Biochemist: The target is a uridine kinase from Actinocatenispora. Where does the nanobody sit on it?

Structural biologist: Along a strand and the neighbouring helices and loops. All the structures and binding effects here are model predictions, and experiments might show something different.

Biochemist: The target sequence is: MIVGLAGGPGAGKTTLAVALAGALGLPVLSLDGYLRARPRRVVVDGRRIPDRNDPDNVDVPAVLRDLAATGGAVVEGHLVLALPALRERCDLRLWLDVPADVRLARKMLRQGAEPDPPALADFARRYLGHGRERFERYVAPSSAHADAVVDGMLPLTAQLAAARAALTAGPDPLPR

The starting nanobody is: EVQLVESGGGLVQAGGSLRLSCVASGIIFIRFNMAWYRQPPGNERDWVATIEGGSTDYADSVKGRFTVSRDNAKNTLYLQMNSLEPEDTATYYCWDRNLRIWGQGTLVTVSS

Predicted complex (target, then binder):
Amino acid sequence: MIVGLAGGPGAGKTTLAVALAGALGLPVLSLDGYLRARPRRVVVDGRRIPDRNDPDNVDVPAVLRDLAATGGAVVEGHLVLALPALRERCDLRLWLDVPADVRLARKMLRQGAEPDPPALADFARRYLGHGRERFERYVAPSSAHADAVVDGMLPLTAQLAAARAALTAGPDPLPR
Amino acid sequence: EVQLVESGGGLVQAGGSLRLSCVASGIIFIRFNMAWYRQPPGNERDWVATIEGGSTDYADSVKGRFTVSRDNAKNTLYLQMNSLEPEDTATYYCWDRNLRIWGQGTLVTVSS
């Protein structure tokens, strides 16, 4: 069983993926670990960096090899549904829906806890000069490929219940 | 909730060795994306080593002395520390980049 879970950066995809994988007895595959060896680069704020928001920079062959080796996973990442070869392998495609302002605030809180947090100005410049545009170009339109939308403003328990209800292969009534 | 728990710290004499463990409970990621950091007394947290997929990288101060490895069946990250020096005295933390969480830390004291 392969479950795809997409949504904007900061939506809480990893948290939901971990909970869902635990309930299903599956591992988690995070696309963040699958940058191809020679990624296309982009200039952001005067620096050439790997474009981690470009679907062509995902090492899809490695993802597919690892999925075949494990026999299934919850696959999470903002580009999961933007990659035809990957989304077609999913038995269920989920979109975790969170407003952009909430996702941005959640990312800011996470950045403060990271080992080498960026300066606030650098965080803002990368978002305004790159991240927002890439989301609108590649990530947001890919939500049209989702089989179900999960409201990421709900508590995790309600998000998990919605995801599990979508797995029952049809529009069964949700538990009250 | 997934937690990271470090262990294996203690008091050791200069030139000695220790192996640290970081155990992730509750979930398996197909690819590990984890790092070791250390915080010397009264100082900021410094990067020590990273494992990302199959690739490893080390801070210059520990290259050739420290080795990071993993046991997927036990969901455990290791840091083998050899030829320890008093400057290696610190609380050692593991960081999981997938989960974006820190472990609680384990104290290593290297006496001269």

Numbering runs sequentially along each chain, with no antibody scheme. What do I27Y and I30Y do together in CDR1?

Structural biologist: Predicted binding is about unchanged, so the starting design remains the parent sequence, the one we build on. Binder I27 rests against target V18, A21 and V28, whereas Y27 finds no steady partner. At binder position 30, tyrosine loses target P27 but keeps the backbone hydrogen bond to V28 and the packing on L29, D66 and T70.

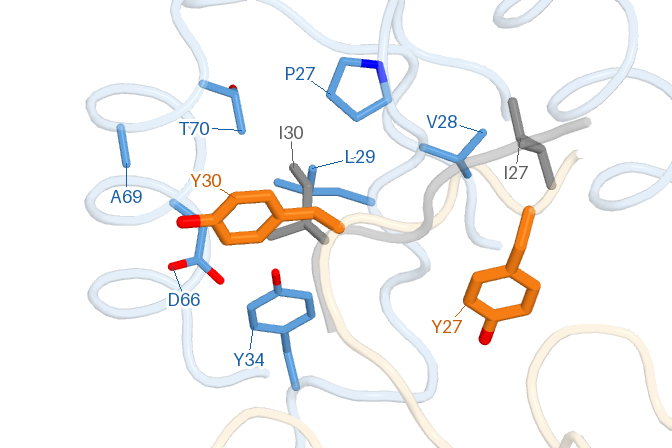
I27Y and I30Y near target P27, V28, L29, D66 and T70, with old side chains gray, new ones orange and target residues blue. Here and below, any dashes link polar atoms that lie close in one sampled model; the text counts only contacts that most of the models share.

Biochemist: What about I27K with F29Y?

Structural biologist: That pair is predicted to weaken binding and is dropped. Lysine gives up the isoleucine's hydrophobic contacts and only grazes target L26. Tyrosine keeps the phenylalanine's contacts with target V18 and V28 but loses S30. A charge may suit this nonpolar patch poorly, though either substitution could be responsible.

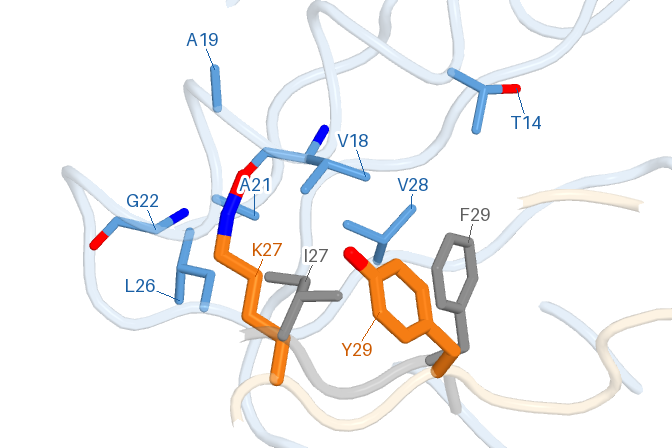
I27K and F29Y beside target V18, A21, L26 and V28.

Biochemist: And I28S with L99F, in CDR3?

Structural biologist: A predicted loss, so neither stays. Serine retains the isoleucine's contact with target P27 and its backbone hydrogen bond to V28, while phenylalanine settles against target T14 and V18, which leucine hardly reaches. These contacts don't explain the loss.

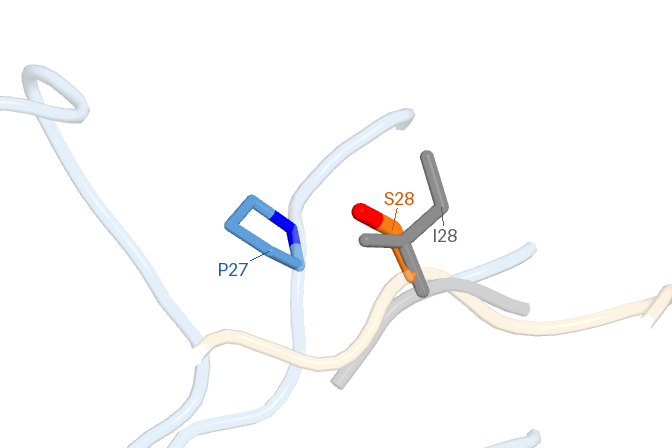
I28S next to target P27.

Biochemist: How does L99I fare alone?

Structural biologist: The predicted effect is neutral, and the parent sequence stands. Both of these similar side chains only brush target T14 and V18.

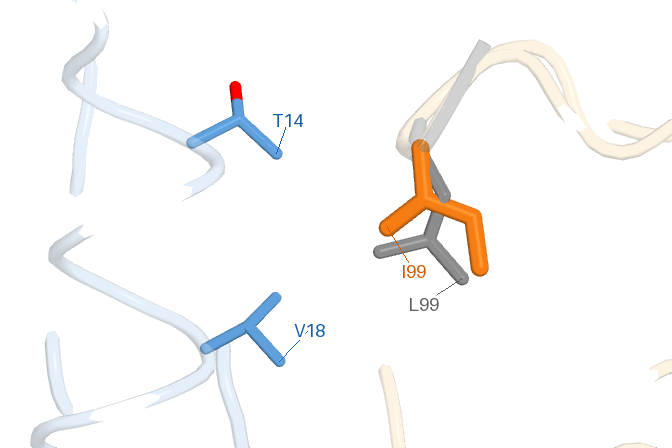
L99I with target T14 and V18.

Biochemist: What happens with F29S?

Structural biologist: It is predicted to strengthen binding, and this variant becomes the parent sequence. The phenylalanine lies against target V18, V28 and S30, while serine just skims V28. However, binder F32 now packs against target V28 and S30, so removing one ring may let another settle onto the strand.

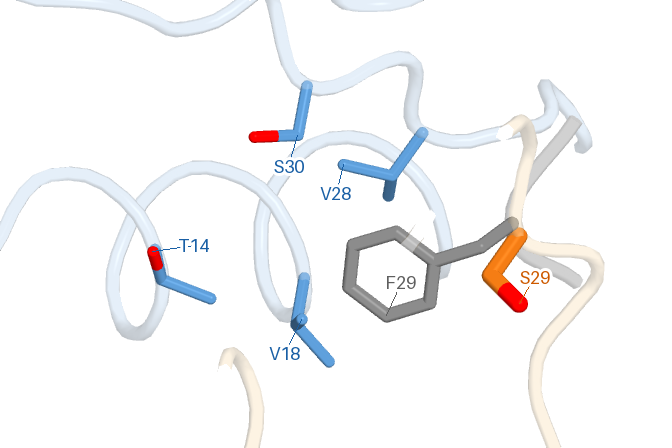
F29S among target T14, V18, V28 and S30.

Biochemist: And serine next door, I30S?

Structural biologist: That brings a large predicted loss, so I30 stays. In the parent sequence it contacts target P27, L29, D66 and T70, and its backbone hydrogen-bonds to V28 and S30. With serine, the nanobody cannot be placed reliably. I infer that hydrophobic bulk here supports the backbone pairing.

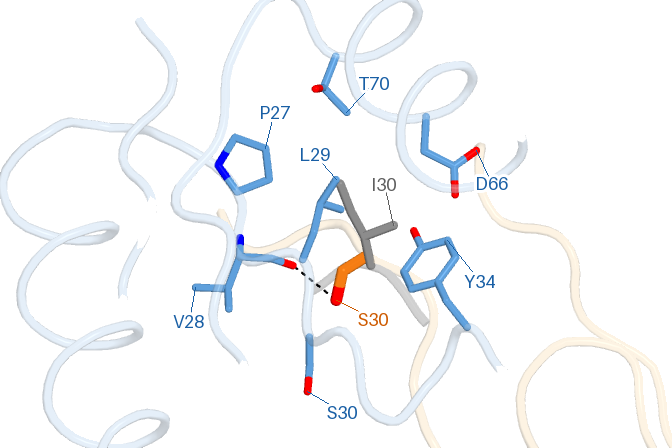
I30S with target P27, V28, L29, S30, D66 and T70.

Biochemist: What does I30V do?

Structural biologist: It too is predicted to weaken binding greatly and is discarded. Valine still reaches target L29 and D66, but loses P27, T70 and the backbone hydrogen bonds. Since tyrosine is tolerated in the earlier pair, the position seems to need enough size as well as hydrophobic surface.

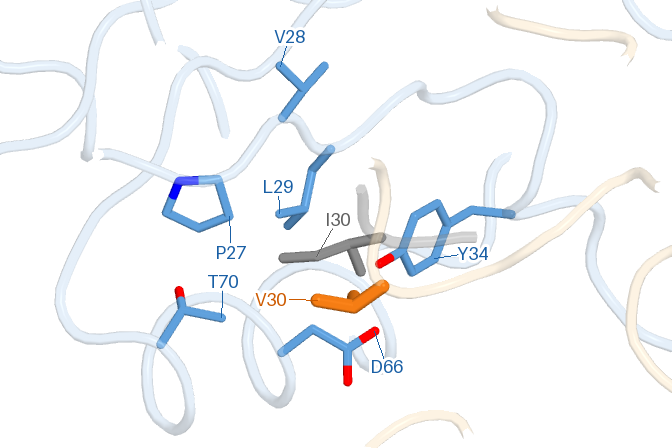
I30V with target P27, V28, L29, D66 and T70.

Biochemist: In CDR2, what about G53D?

Structural biologist: The predicted effect is strongly negative, so the parent sequence is unchanged. Glycine lightly touches target G33, while aspartate has no stable contact. Binder I28 also loses its packing on target P27, and binder F32 on target V28. An unpartnered charge may disturb how CDR1 sits.

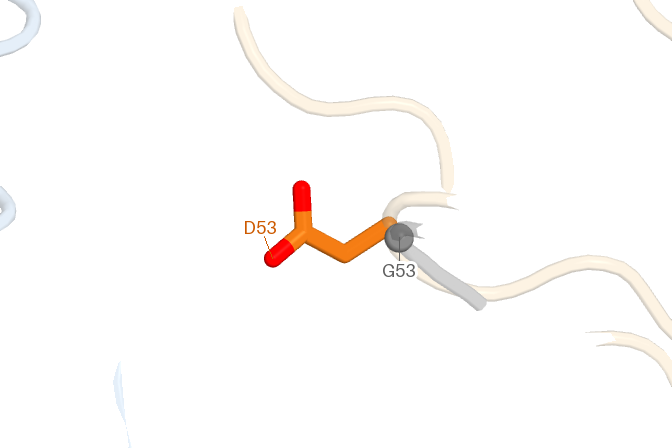
G53D, with the old binder laid onto the new pose and no target residue close enough to draw.

Biochemist: How about N33D with R97L?

Structural biologist: A large predicted loss, and both are set aside. Binder R97, in CDR3, forms a salt bridge with target E114, and leucine makes no lasting contact. Binder N33 grazes target D32 and G33, and aspartate grazes only G33. Losing the charge pair is a plausible cause, but this variant doesn't isolate it.

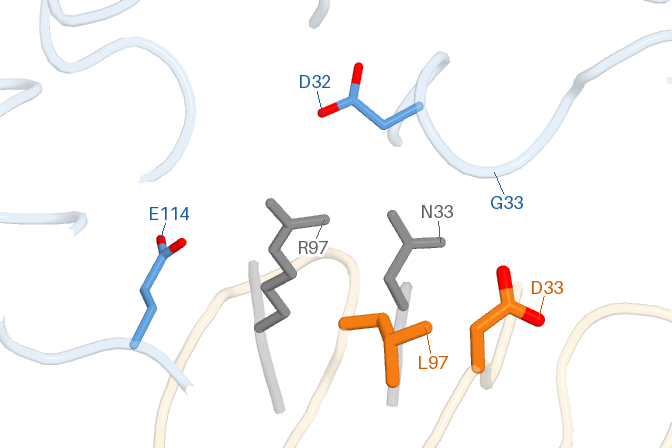
N33D and R97L with target D32, G33 and E114.

Biochemist: And F32N with G53R?

Structural biologist: Predicted binding weakens sharply, so neither is kept. Arginine gains a salt bridge to target D59, a hydrogen bond to the L35 backbone and packing on Y34. But asparagine scarcely reaches target V28 and S30, where the phenylalanine rests. The lost ring may outweigh the new contacts, or arginine may itself fit poorly.

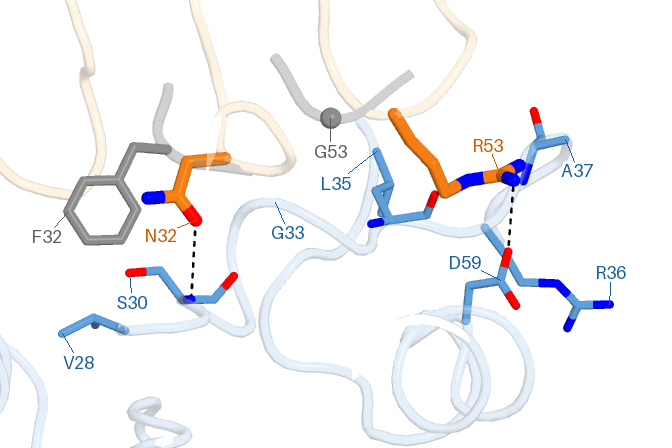
F32N and G53R with target V28, S30, L35 and D59.

Biochemist: What do R31G and G53A give?

Structural biologist: A predicted gain, and both enter the parent sequence. Binder position 31 gives up a salt bridge to target D66, a hydrogen bond to G33, and close packing on G33 and Y34. Meanwhile binder A53 forms a backbone hydrogen bond with target G33 and leans on Y34. Removing the arginine may let CDR2 approach this loop, though neither substitution can be credited alone.

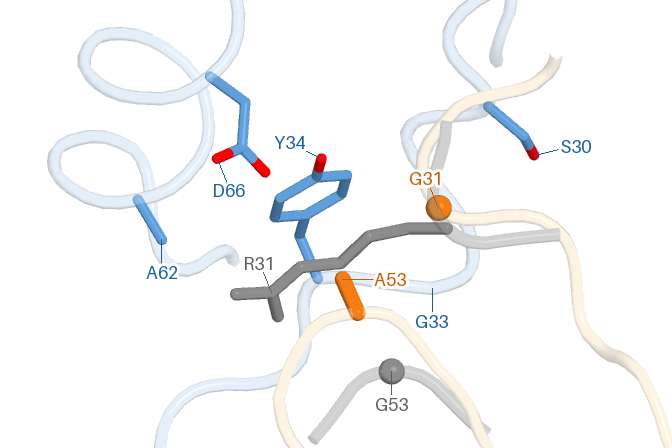
R31G and G53A near target G33, Y34 and D66.

Biochemist: What about I27K with R97Y?

Structural biologist: The pair is predicted to weaken binding severely and isn't carried forward. It replaces the isoleucine lying on target V18 and the arginine paired with target E114. No dependable bound arrangement emerges, so I can only suspect that those losses matter.

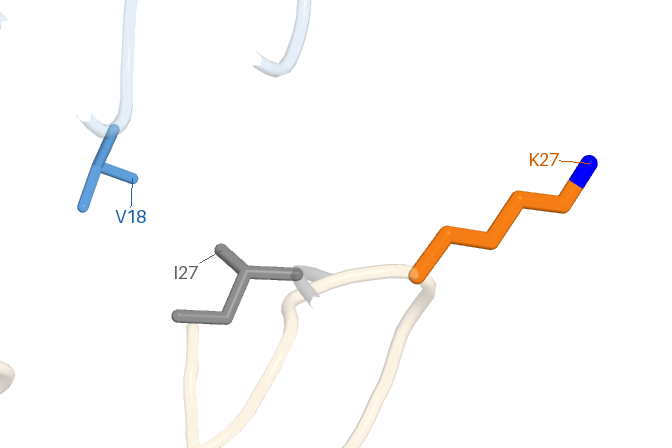
I27K near target V18, with the variant laid onto the earlier design's pose.

Biochemist: And S29V with R100S?

Structural biologist: The predicted effect is positive, making this the parent sequence. Valine, like serine, only skims target V28. Binder R100 has a salt bridge to target E114 and a hydrogen bond to the R110 backbone, but also sits near R110's positive charge. Serine gives up those bonds and may relieve repulsion. The backbone hydrogen bond to target G33 also passes from binder A53 to G31. Either substitution could drive the gain.

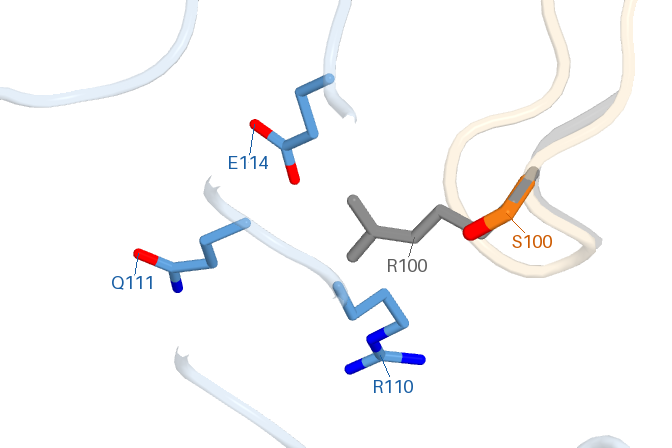
R100S beside target R110, Q111 and E114.

Biochemist: What does V29G do?

Structural biologist: It gives a large predicted loss, so valine stays. The nanobody shifts, leaving glycine brushing target Y34 instead of V28. Binder I27 loses target A21 and V28, and binder I30 loses target P27. Glycine's flexibility may cost CDR1 its shape.

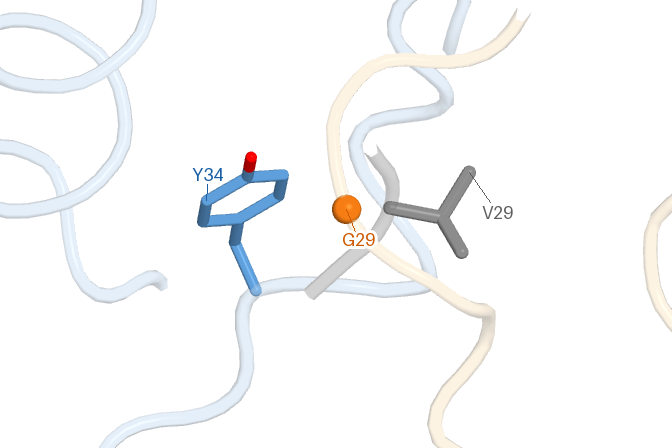
V29G near target Y34, with the old binder laid onto the new pose.

Biochemist: How about G31D with G54N?

Structural biologist: The predicted effect is negative, and both are dropped. Aspartate presses against target G33 and Y34 but lacks the glycine's backbone hydrogen bond. Asparagine adds hydrogen bonds to target L35 and D59. Yet binder F32 comes away from target T14, V28 and S30, which may cancel any benefit.

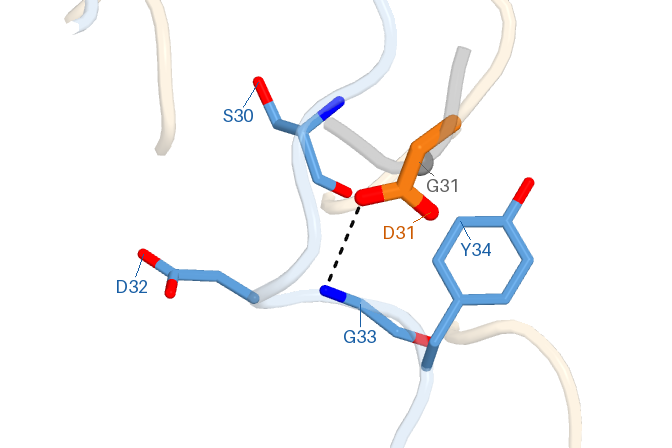
G31D with target S30, D32, G33 and Y34.

Biochemist: Which design is best overall?

Structural biologist: The one carrying F29V, R31G, G53A and R100S relative to the start. It is predicted to bind far more strongly, with a confidently modelled interface. Its sequence is: EVQLVESGGGLVQAGGSLRLSCVASGIIVIGFNMAWYRQPPGNERDWVATIEAGSTDYADSVKGRFTVSRDNAKNTLYLQMNSLEPEDTATYYCWDRNLSIWGQGTLVTVSS

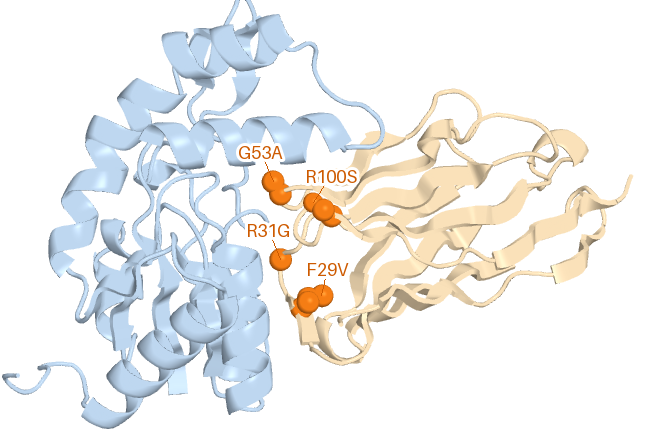
The whole final complex, with the target pale blue, the binder pale orange and side chains that differ from the start as orange spheres.

Biochemist: So what does this target want from a binder?

Structural biologist: The predictions favor a CDR1 whose backbone pairs with target V28, S30 and G33, through binder I28, I30 and G31. Position 30 needs a sizeable hydrophobic side chain, with serine and valine both falling short. Binder I27 and F32 add nonpolar packing around target V28, while position 29 does well with serine or valine. Small residues at binder 31 and 53, glycine and alanine together, suit the target loop around G33.

Across the interface, binder R97 pairs with target E114, and binder Y37, W95 and W102 gather around target P115. Neutral serine at binder 100 may suit nearby target R110 better than arginine does.

The predictions disfavor glycine at binder 29 and aspartate at 53. On evidence from paired substitutions only, they also disfavor lysine at 27 and replacing F32 or R97. Added polar contacts bring no predicted gain in the variants where F32 loses its packing on the strand.